The target is a DUF5615 family PIN-like protein from a Candidatus Pacearchaeota archaeon.

Target sequence: MLPSNIPKLLCDANIPYKLSNLLKKQGFDIIEPPSFAKDSEVAELSNSENRVILTFDRHFGNINLFPPEKYSGIVFIRIMPPLINSVFLSLTNLFNSVKSSEFKGKLFILSLAGFRVFPKSGR

Starting binder: DDDDDFDFADEDFEEHPGGSNAETRFLLSLAMLLDEVEEQIEALAKDGSEEAFRAIAILQPIKRYLQFILFELLSESQ

Predicted structure:
């Protein structure tokens, strides 16, 4: 069973159904935004439910367009090709490495070989 | 004159590289192998020949076994 400290997720429309289903089968609490939701509506849903945004959309990786401090956490999946089991493994590693309480206000850029975090800790 | 263009992108991000140990590399290789098998099954299904379906019949149990191994190893990792 997954640890109770794994964050709740909000998948954008670009996440393949196979991936979201695999995550749900592993016990993730994951929802999708309404069809055609605006970015502001996604942000509001993320914050009102304390959900980390999971996305393939590179625009969410732009800190000027989507300042991380305004969100409950953003995970931008930058894995090419975005094959299901490779992405799932990389996500599992991320969630095992980072406590659910440490996603808020941060952007994670996920690759096969690890991840990058914004903002950098001051120390 | 802003000579700090690259500083903004790299300086503001903290890098967390994945482990390079044998276990990490093996798990990644296993996930990529499972992805390859799944893609081959899809391609064979499009082929639709009798030989392709016989190959699928061999690959399906292999896929299930790889899935089982991957998830067992992930559940055992701390």
């Amino acid at each position: 069973m997954l640890p109770s400290n794994i964050p709740k997720l909000l998948c954008d429309a670009n996440i393949p159904y196979k991936l979201s289903n695999l995550l749900k089968k592993q016990g993730f609490d994951i929802i999708e935004p309404p069809s055609f939701a605006k970015d502001s509506e996604v942000a509001e849903l993320s914050n009102s439910e304390n959900r980390v945004i999971l996305t393939f959309d590179r625009h969410f990786g732009n800190i000027n367009l989507f300042p991380p401090e305004k969100y409950s956490g953003i995970v931008f999946i930058r894995i090419m090709p975005p094959l299901i089991n490779s992405v799932f493994l990389s996500l599992t590693n991320l969630f095992n490495s980072v406590k659910s309480s440490e996603f808020k206000g941060k952007l994670f850029i996920l690759s096969l070989a690890g991840f990058r975090v914004f903002p950098k800790s001051g120390r | 004159d802003d000579d700090d263009d690259f500083d903004f992108a790299d300086e503001d991000f903290e890098e967390h590289p994945g482990g390079s140990n044998a276990e990490t590399r093996f798990l990644l290789s296993l996930a990529m192998l499972l992805d390859e098998v799944e893609e081959q099954i899809e391609a064979l299904a499009k082929d639709g020949s009798e030989e392709a379906f016989r190959a699928i019949a061999i690959l399906q149990p292999i896929k299930r076994y790889l899935q089982f191994i991957l998830f067992e190893l992930l559940s055992e990792s701390q």

Every structure and every effect on binding here is a computed prediction, not a measurement.

The first variant makes three changes to the binder: E15R, L34E and L74F. E15 forms a salt bridge with the target's R116, L34 rests on its N85, and L74 grazes its F88, L89 and T92. Judged against the starting design, the trio is predicted to diminish binding. No reliable pose emerges. Placing arginine beside R116 may cause repulsion, though any of the three could be responsible.

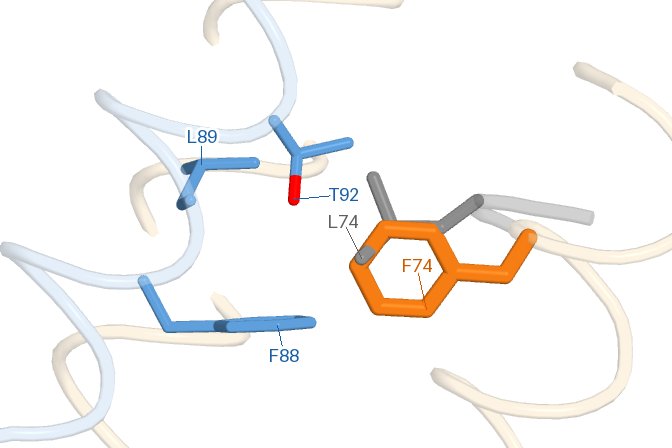
L74F, overlaid on the earlier pose near F88, L89 and T92, with the old side chain gray, the new one orange and target residues blue. Each close-up shows one of several predicted models, with close polar atoms joined by dashes; a bond that most other predictions lack is treated as absent in the text.

Next come D12G and E39Q. D12 lies against the target's F118 and shares a backbone hydrogen bond with its K120, while E39 touches target L83. Once both are made, the predicted interaction is strengthened, and this becomes the parent sequence. G12 keeps only the backbone bond, and Q39 stays on L83. Shedding charge beside two hydrophobic residues may help, although the contacts show no obvious gain.

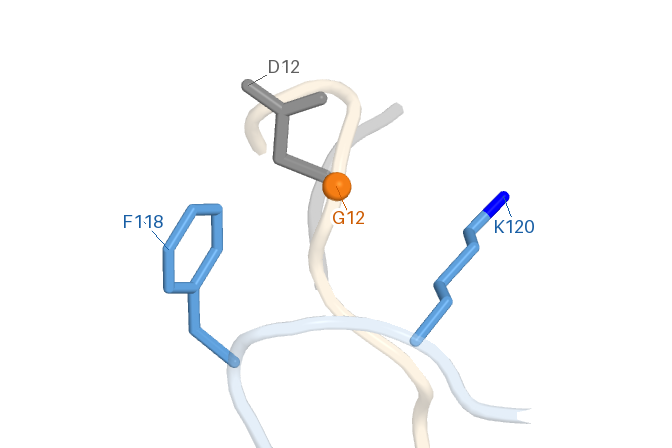
D12G beside the target's F118 and K120.

F71L changes a residue in the binder's third helix that sits on target F88. In its presence, modelled binding appears enhanced, and the change is carried forward. L71 still meets F88, while binder E38 loses a salt bridge to target K18. Leucine may simply fit more easily, but the contacts don't explain the improvement.

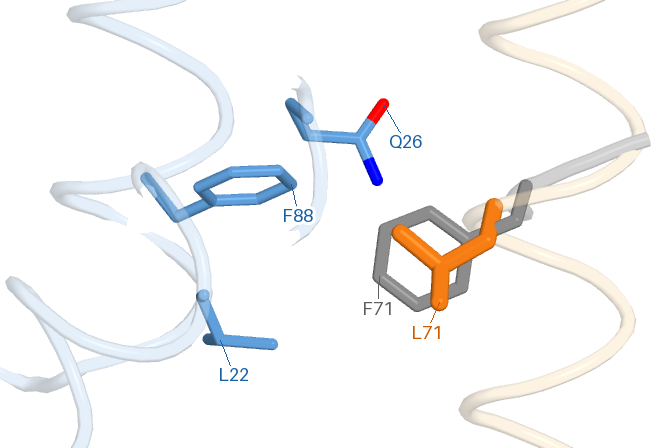
F71L near the target's L22, Q26 and F88.

E14N falls in the binder's short strand. E14 pairs its backbone with target V117, leans on K120 and hydrogen-bonds to S121. The computed verdict is strongly detrimental, and no dependable pose remains. Asparagine is shorter, uncharged and less suited to strands, so it may unsettle the pairing.

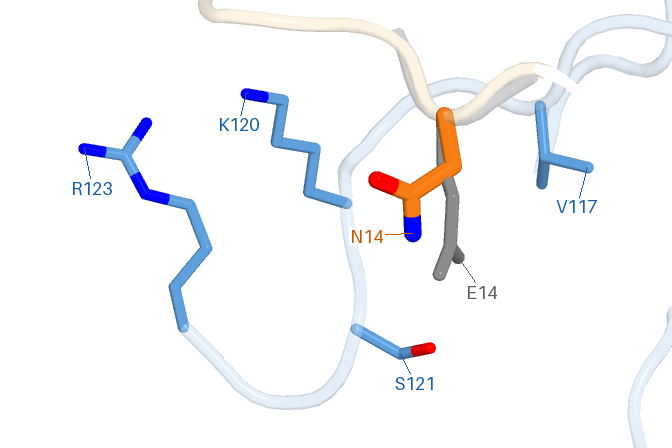
E14N with the target's V117, K120 and S121.

Another variant combines H16W, D35H and S75Y. H16 pairs with the backbone of target F115 and packs against that residue, D35 nestles by target L83 and hydrogen-bonds to N85 and S86, and S75 touches target M1. If tested, it is expected to come out far behind the parent sequence. Its placement is uncertain. All three replacements are bulkier, and losing D35's hydrogen bonds is a plausible cause.

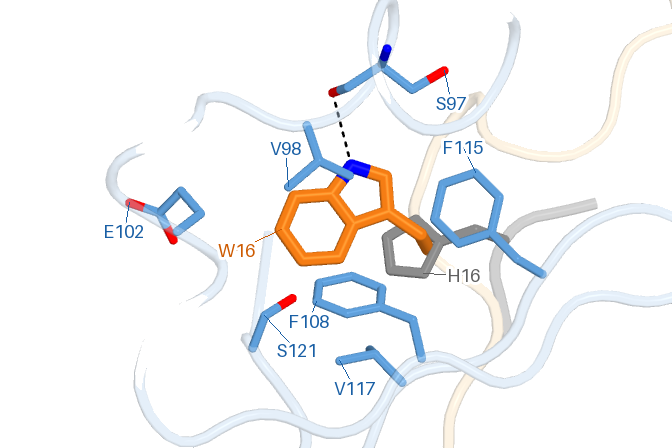
H16W with target residues including F108, F115 and V117.

F6L, L27K and L74I arrive together. F6 has no lasting target contact, L27 rests on target L89, and L74 now sits on target F88 and T92. Once they are introduced, the predicted interaction strengthens, and all three join the parent sequence. L6 stays clear of the target, K27 still meets L89, and I74 adds L89 to its neighbors. Branched isoleucine may suit this hydrophobic patch, though its effect isn't isolated.

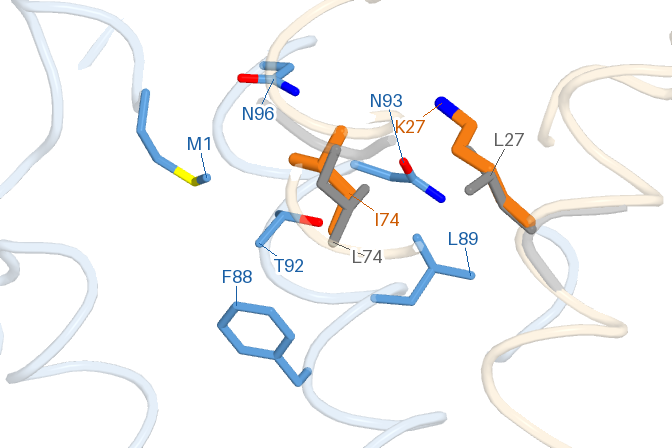
L74I and L27K near the target's F88, L89 and T92.

The next changes are E15Q, A31T and I74N. E15 holds the salt bridge to target R116, A31 tucks against target N85 and L89, and I74 covers target F88, L89 and T92. Judged against the parent sequence, they confer greatly diminished predicted binding, with no trustworthy pose. Threonine may crowd alanine's spot, and polar asparagine is probably a poor partner for the hydrophobic patch.

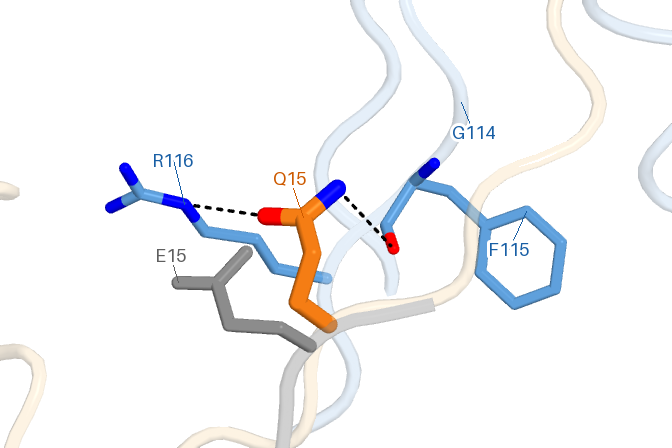
E15Q beside the target's G114, F115 and R116.

F13Q replaces a loop residue whose ring touches the target's L107, I109, R116, V117 and F118. Once it is made, the modelled interaction is severely undermined. Q13 hydrogen-bonds to R116 and still meets F118, but leaves the other three. One polar bond apparently cannot replace an aromatic ring on this largely hydrophobic surface.

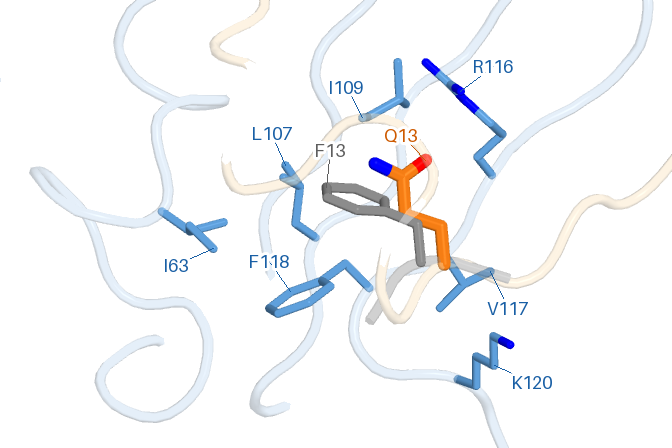
F13Q among the target's L107, I109, R116, V117 and F118.

G12A is then combined with E38A and L71R. G12 bonds to the backbone of target K120, E38 hydrogen-bonds to target N85, and L71 lies on target Q26 and F88. With these present, predicted binding appears sharply diminished. A12 touches F118, and the K120 bond shifts to binder E11. A38 loses its hold, and R71 leaves F88, only skimming Q26. The cost may be shared among all three.

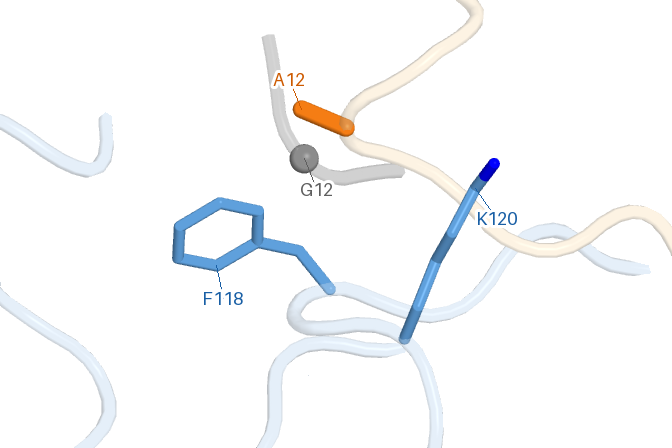
G12A next to the target's F118 and K120.

D35E lengthens a side chain in the binder's second helix by one carbon. D35 hydrogen-bonds to target N85 and S86, including their backbones, at the start of a helix. The computed verdict is heavily detrimental, with no convincing pose. Since the charge is unchanged, geometry is the likely reason: aspartate seems to have just the reach to cap this helix.

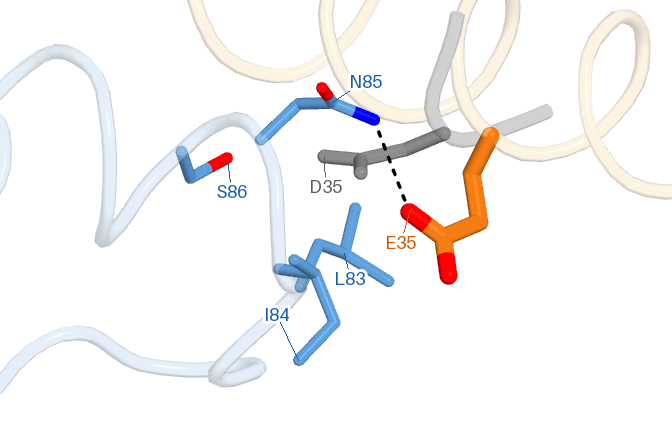
D35E by the target's L83, I84, N85 and S86.

F13Y, G18V and Q67F form the next variant. F13 occupies the surface around target I109 and F118, G18 makes a backbone bond to target A113, and Q67 brushes target L22 and N85. If tested, it is expected to come out ahead, so it becomes the parent sequence. Y13 retains I109, R116 and F118. V18 keeps the backbone bond and adds packing on target N93 and A113, while F67 settles against target L22, Q26 and F88. The extra hydrophobic contact at 18 and 67 is a plausible source of the gain.

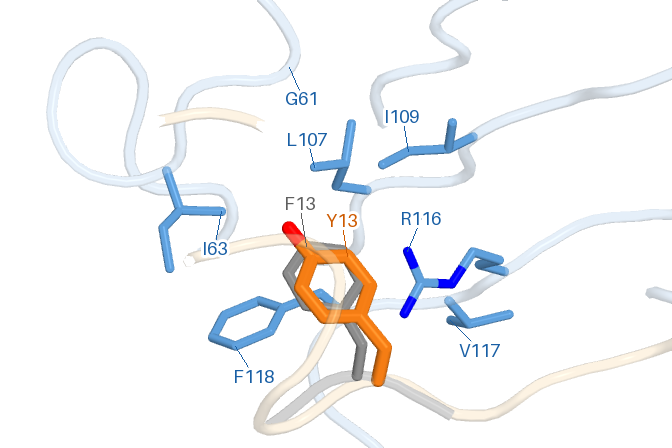
F13Y with the target's I109, R116 and F118.

Then come E11P, H16V and S75A. E11 grazes target F118, H16 pairs with target F115, and S75 hydrogen-bonds to the backbone of target M1. Once they are introduced, the predicted interaction persists essentially unaltered, and the parent sequence stays. P11 still grazes F118, and V16 keeps both pairing and packing. A75 loses its hydrogen bond, as does binder E14 with target S121, so these bonds look dispensable.

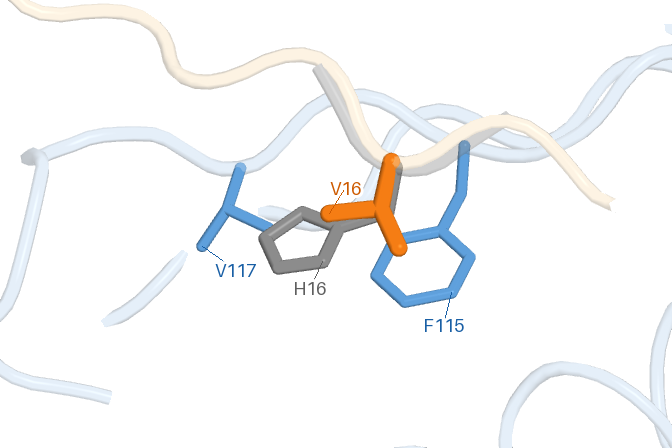
H16V beside the target's F115 and V117.

H16W returns, now with A31N and Q39L. H16 lies on target F115, A31 on target N85 and L89, and Q39 on target L83. Judged against the parent sequence, the set is predicted to bind far less well, and its pose is unresolved. Tryptophan at 16 and a larger residue at 31 have each appeared in another steep decline. Crowding is a reasonable guess, though neither is tried alone.

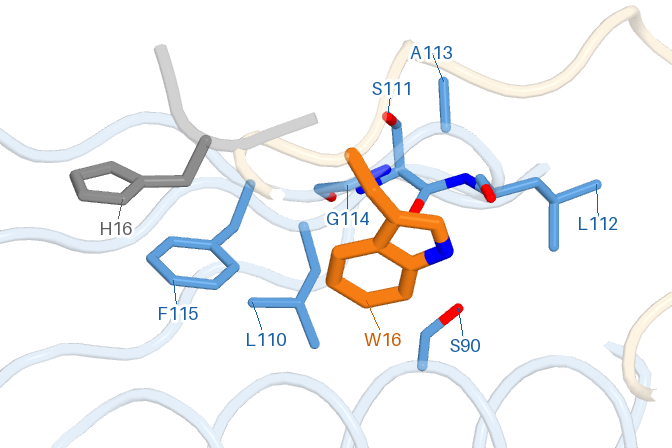
H16W, overlaid on the earlier pose near the target's A113, G114 and F115.

A9V is paired with L70M. The backbone of A9 hydrogen-bonds to target R116, and L70 only brushes target L89. Once these are made, the modelled interaction is undermined. M70 reaches target F88, but V9 loses steady contact. Valine is less comfortable in a helix and may shift the backbone, though methionine could also be at fault.

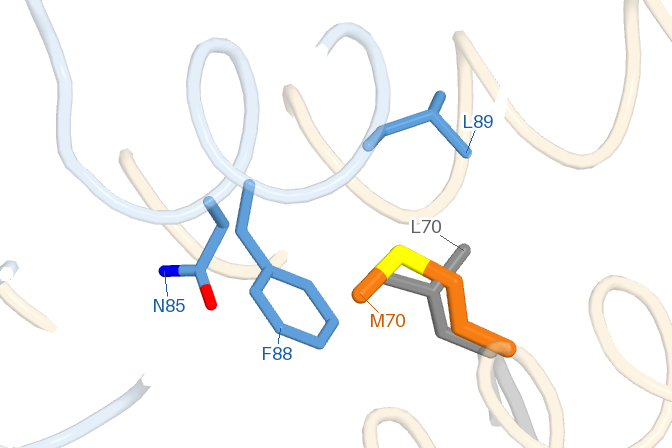
L70M near the target's N85, F88 and L89.

L70M appears again with D7G and F8P. Neither D7 nor F8 has a steady target contact in the parent sequence, and L70 skims target L89. In their presence, predicted binding appears greatly diminished. M70 again meets target F88, G7 grazes target R116, P8 makes no lasting contact, and binder A9 loses its bond to R116. Glycine and proline probably disrupt the binder's first helix, though M70 may contribute.

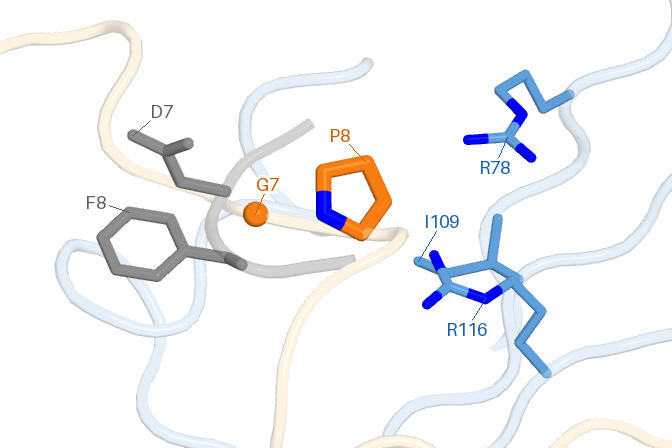
F8P and D7G near the target's R78, I109 and R116, with the old binder overlaid on the new pose.

E15A is tried alongside H16V and S75A. E15 forms a salt bridge with target R116, H16 pairs with target F115, and S75 bonds to target M1. The computed verdict is inconsequential, so the parent sequence is kept. V16 preserves the pairing, A75 rests on M1, and A15 barely reaches F115 and R116. Binder D10 also loses its salt bridge to R116, suggesting that neither bridge is essential.

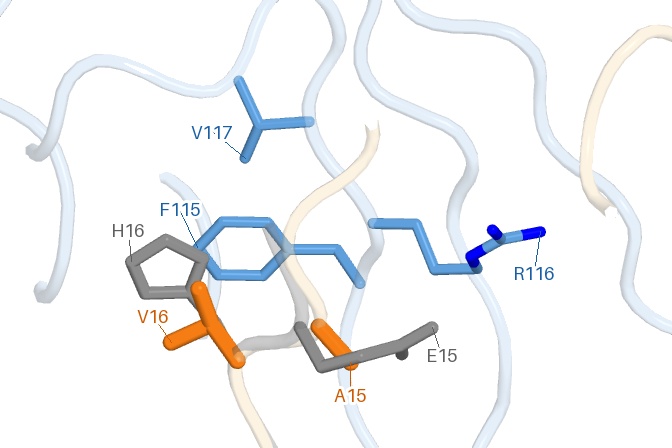
H16V and E15A by the target's F115, R116 and V117.

The best design carries F6L, D12G, F13Y, G18V, L27K, E39Q, Q67F, F71L and L74I. It is predicted to bind far better than the start, with a confidently modelled interface.

Final binder: DDDDDLDFADEGYEEHPVGSNAETRFKLSLAMLLDEVEQQIEALAKDGSEEAFRAIAILQPIKRYLFFILLELISESQ

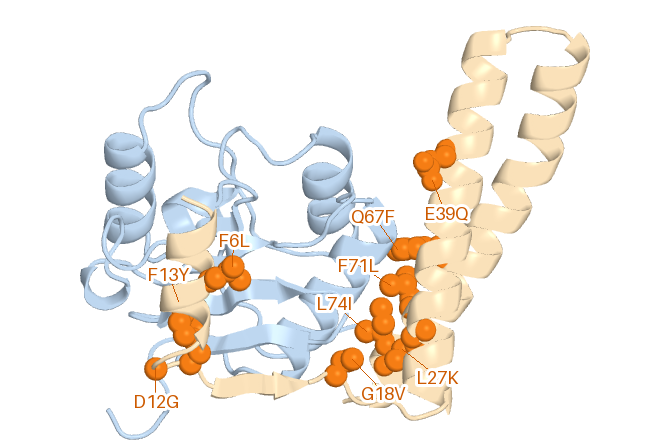
The final complex, with the target pale blue, the binder pale orange and side chains that differ from the start as orange spheres.

The predictions favor a binder that holds two parts of this target. Along the target's A113 to K120, they favor backbone pairing through binder positions 12, 14, 16 and 18, with an aromatic ring at 13 over I109 and F118. Glutamate is preferred to asparagine at 14. Histidine or valine serves at 16, the best design has glycine at 12 and valine at 18, and the salt bridges to R116 look optional.

At the target helix bearing N85, F88 and L89, the predictions favor aspartate at binder position 35, probably a small alanine at 31, and hydrophobic side chains such as F67, L71 and I74. The clearest changes to avoid are F13Q, E14N and D35E, each very costly alone. Evidence from combined changes also argues, less firmly, against tryptophan at 16, larger residues at 31, polar or charged ones at 71 and 74, and helix breakers at 7 and 8.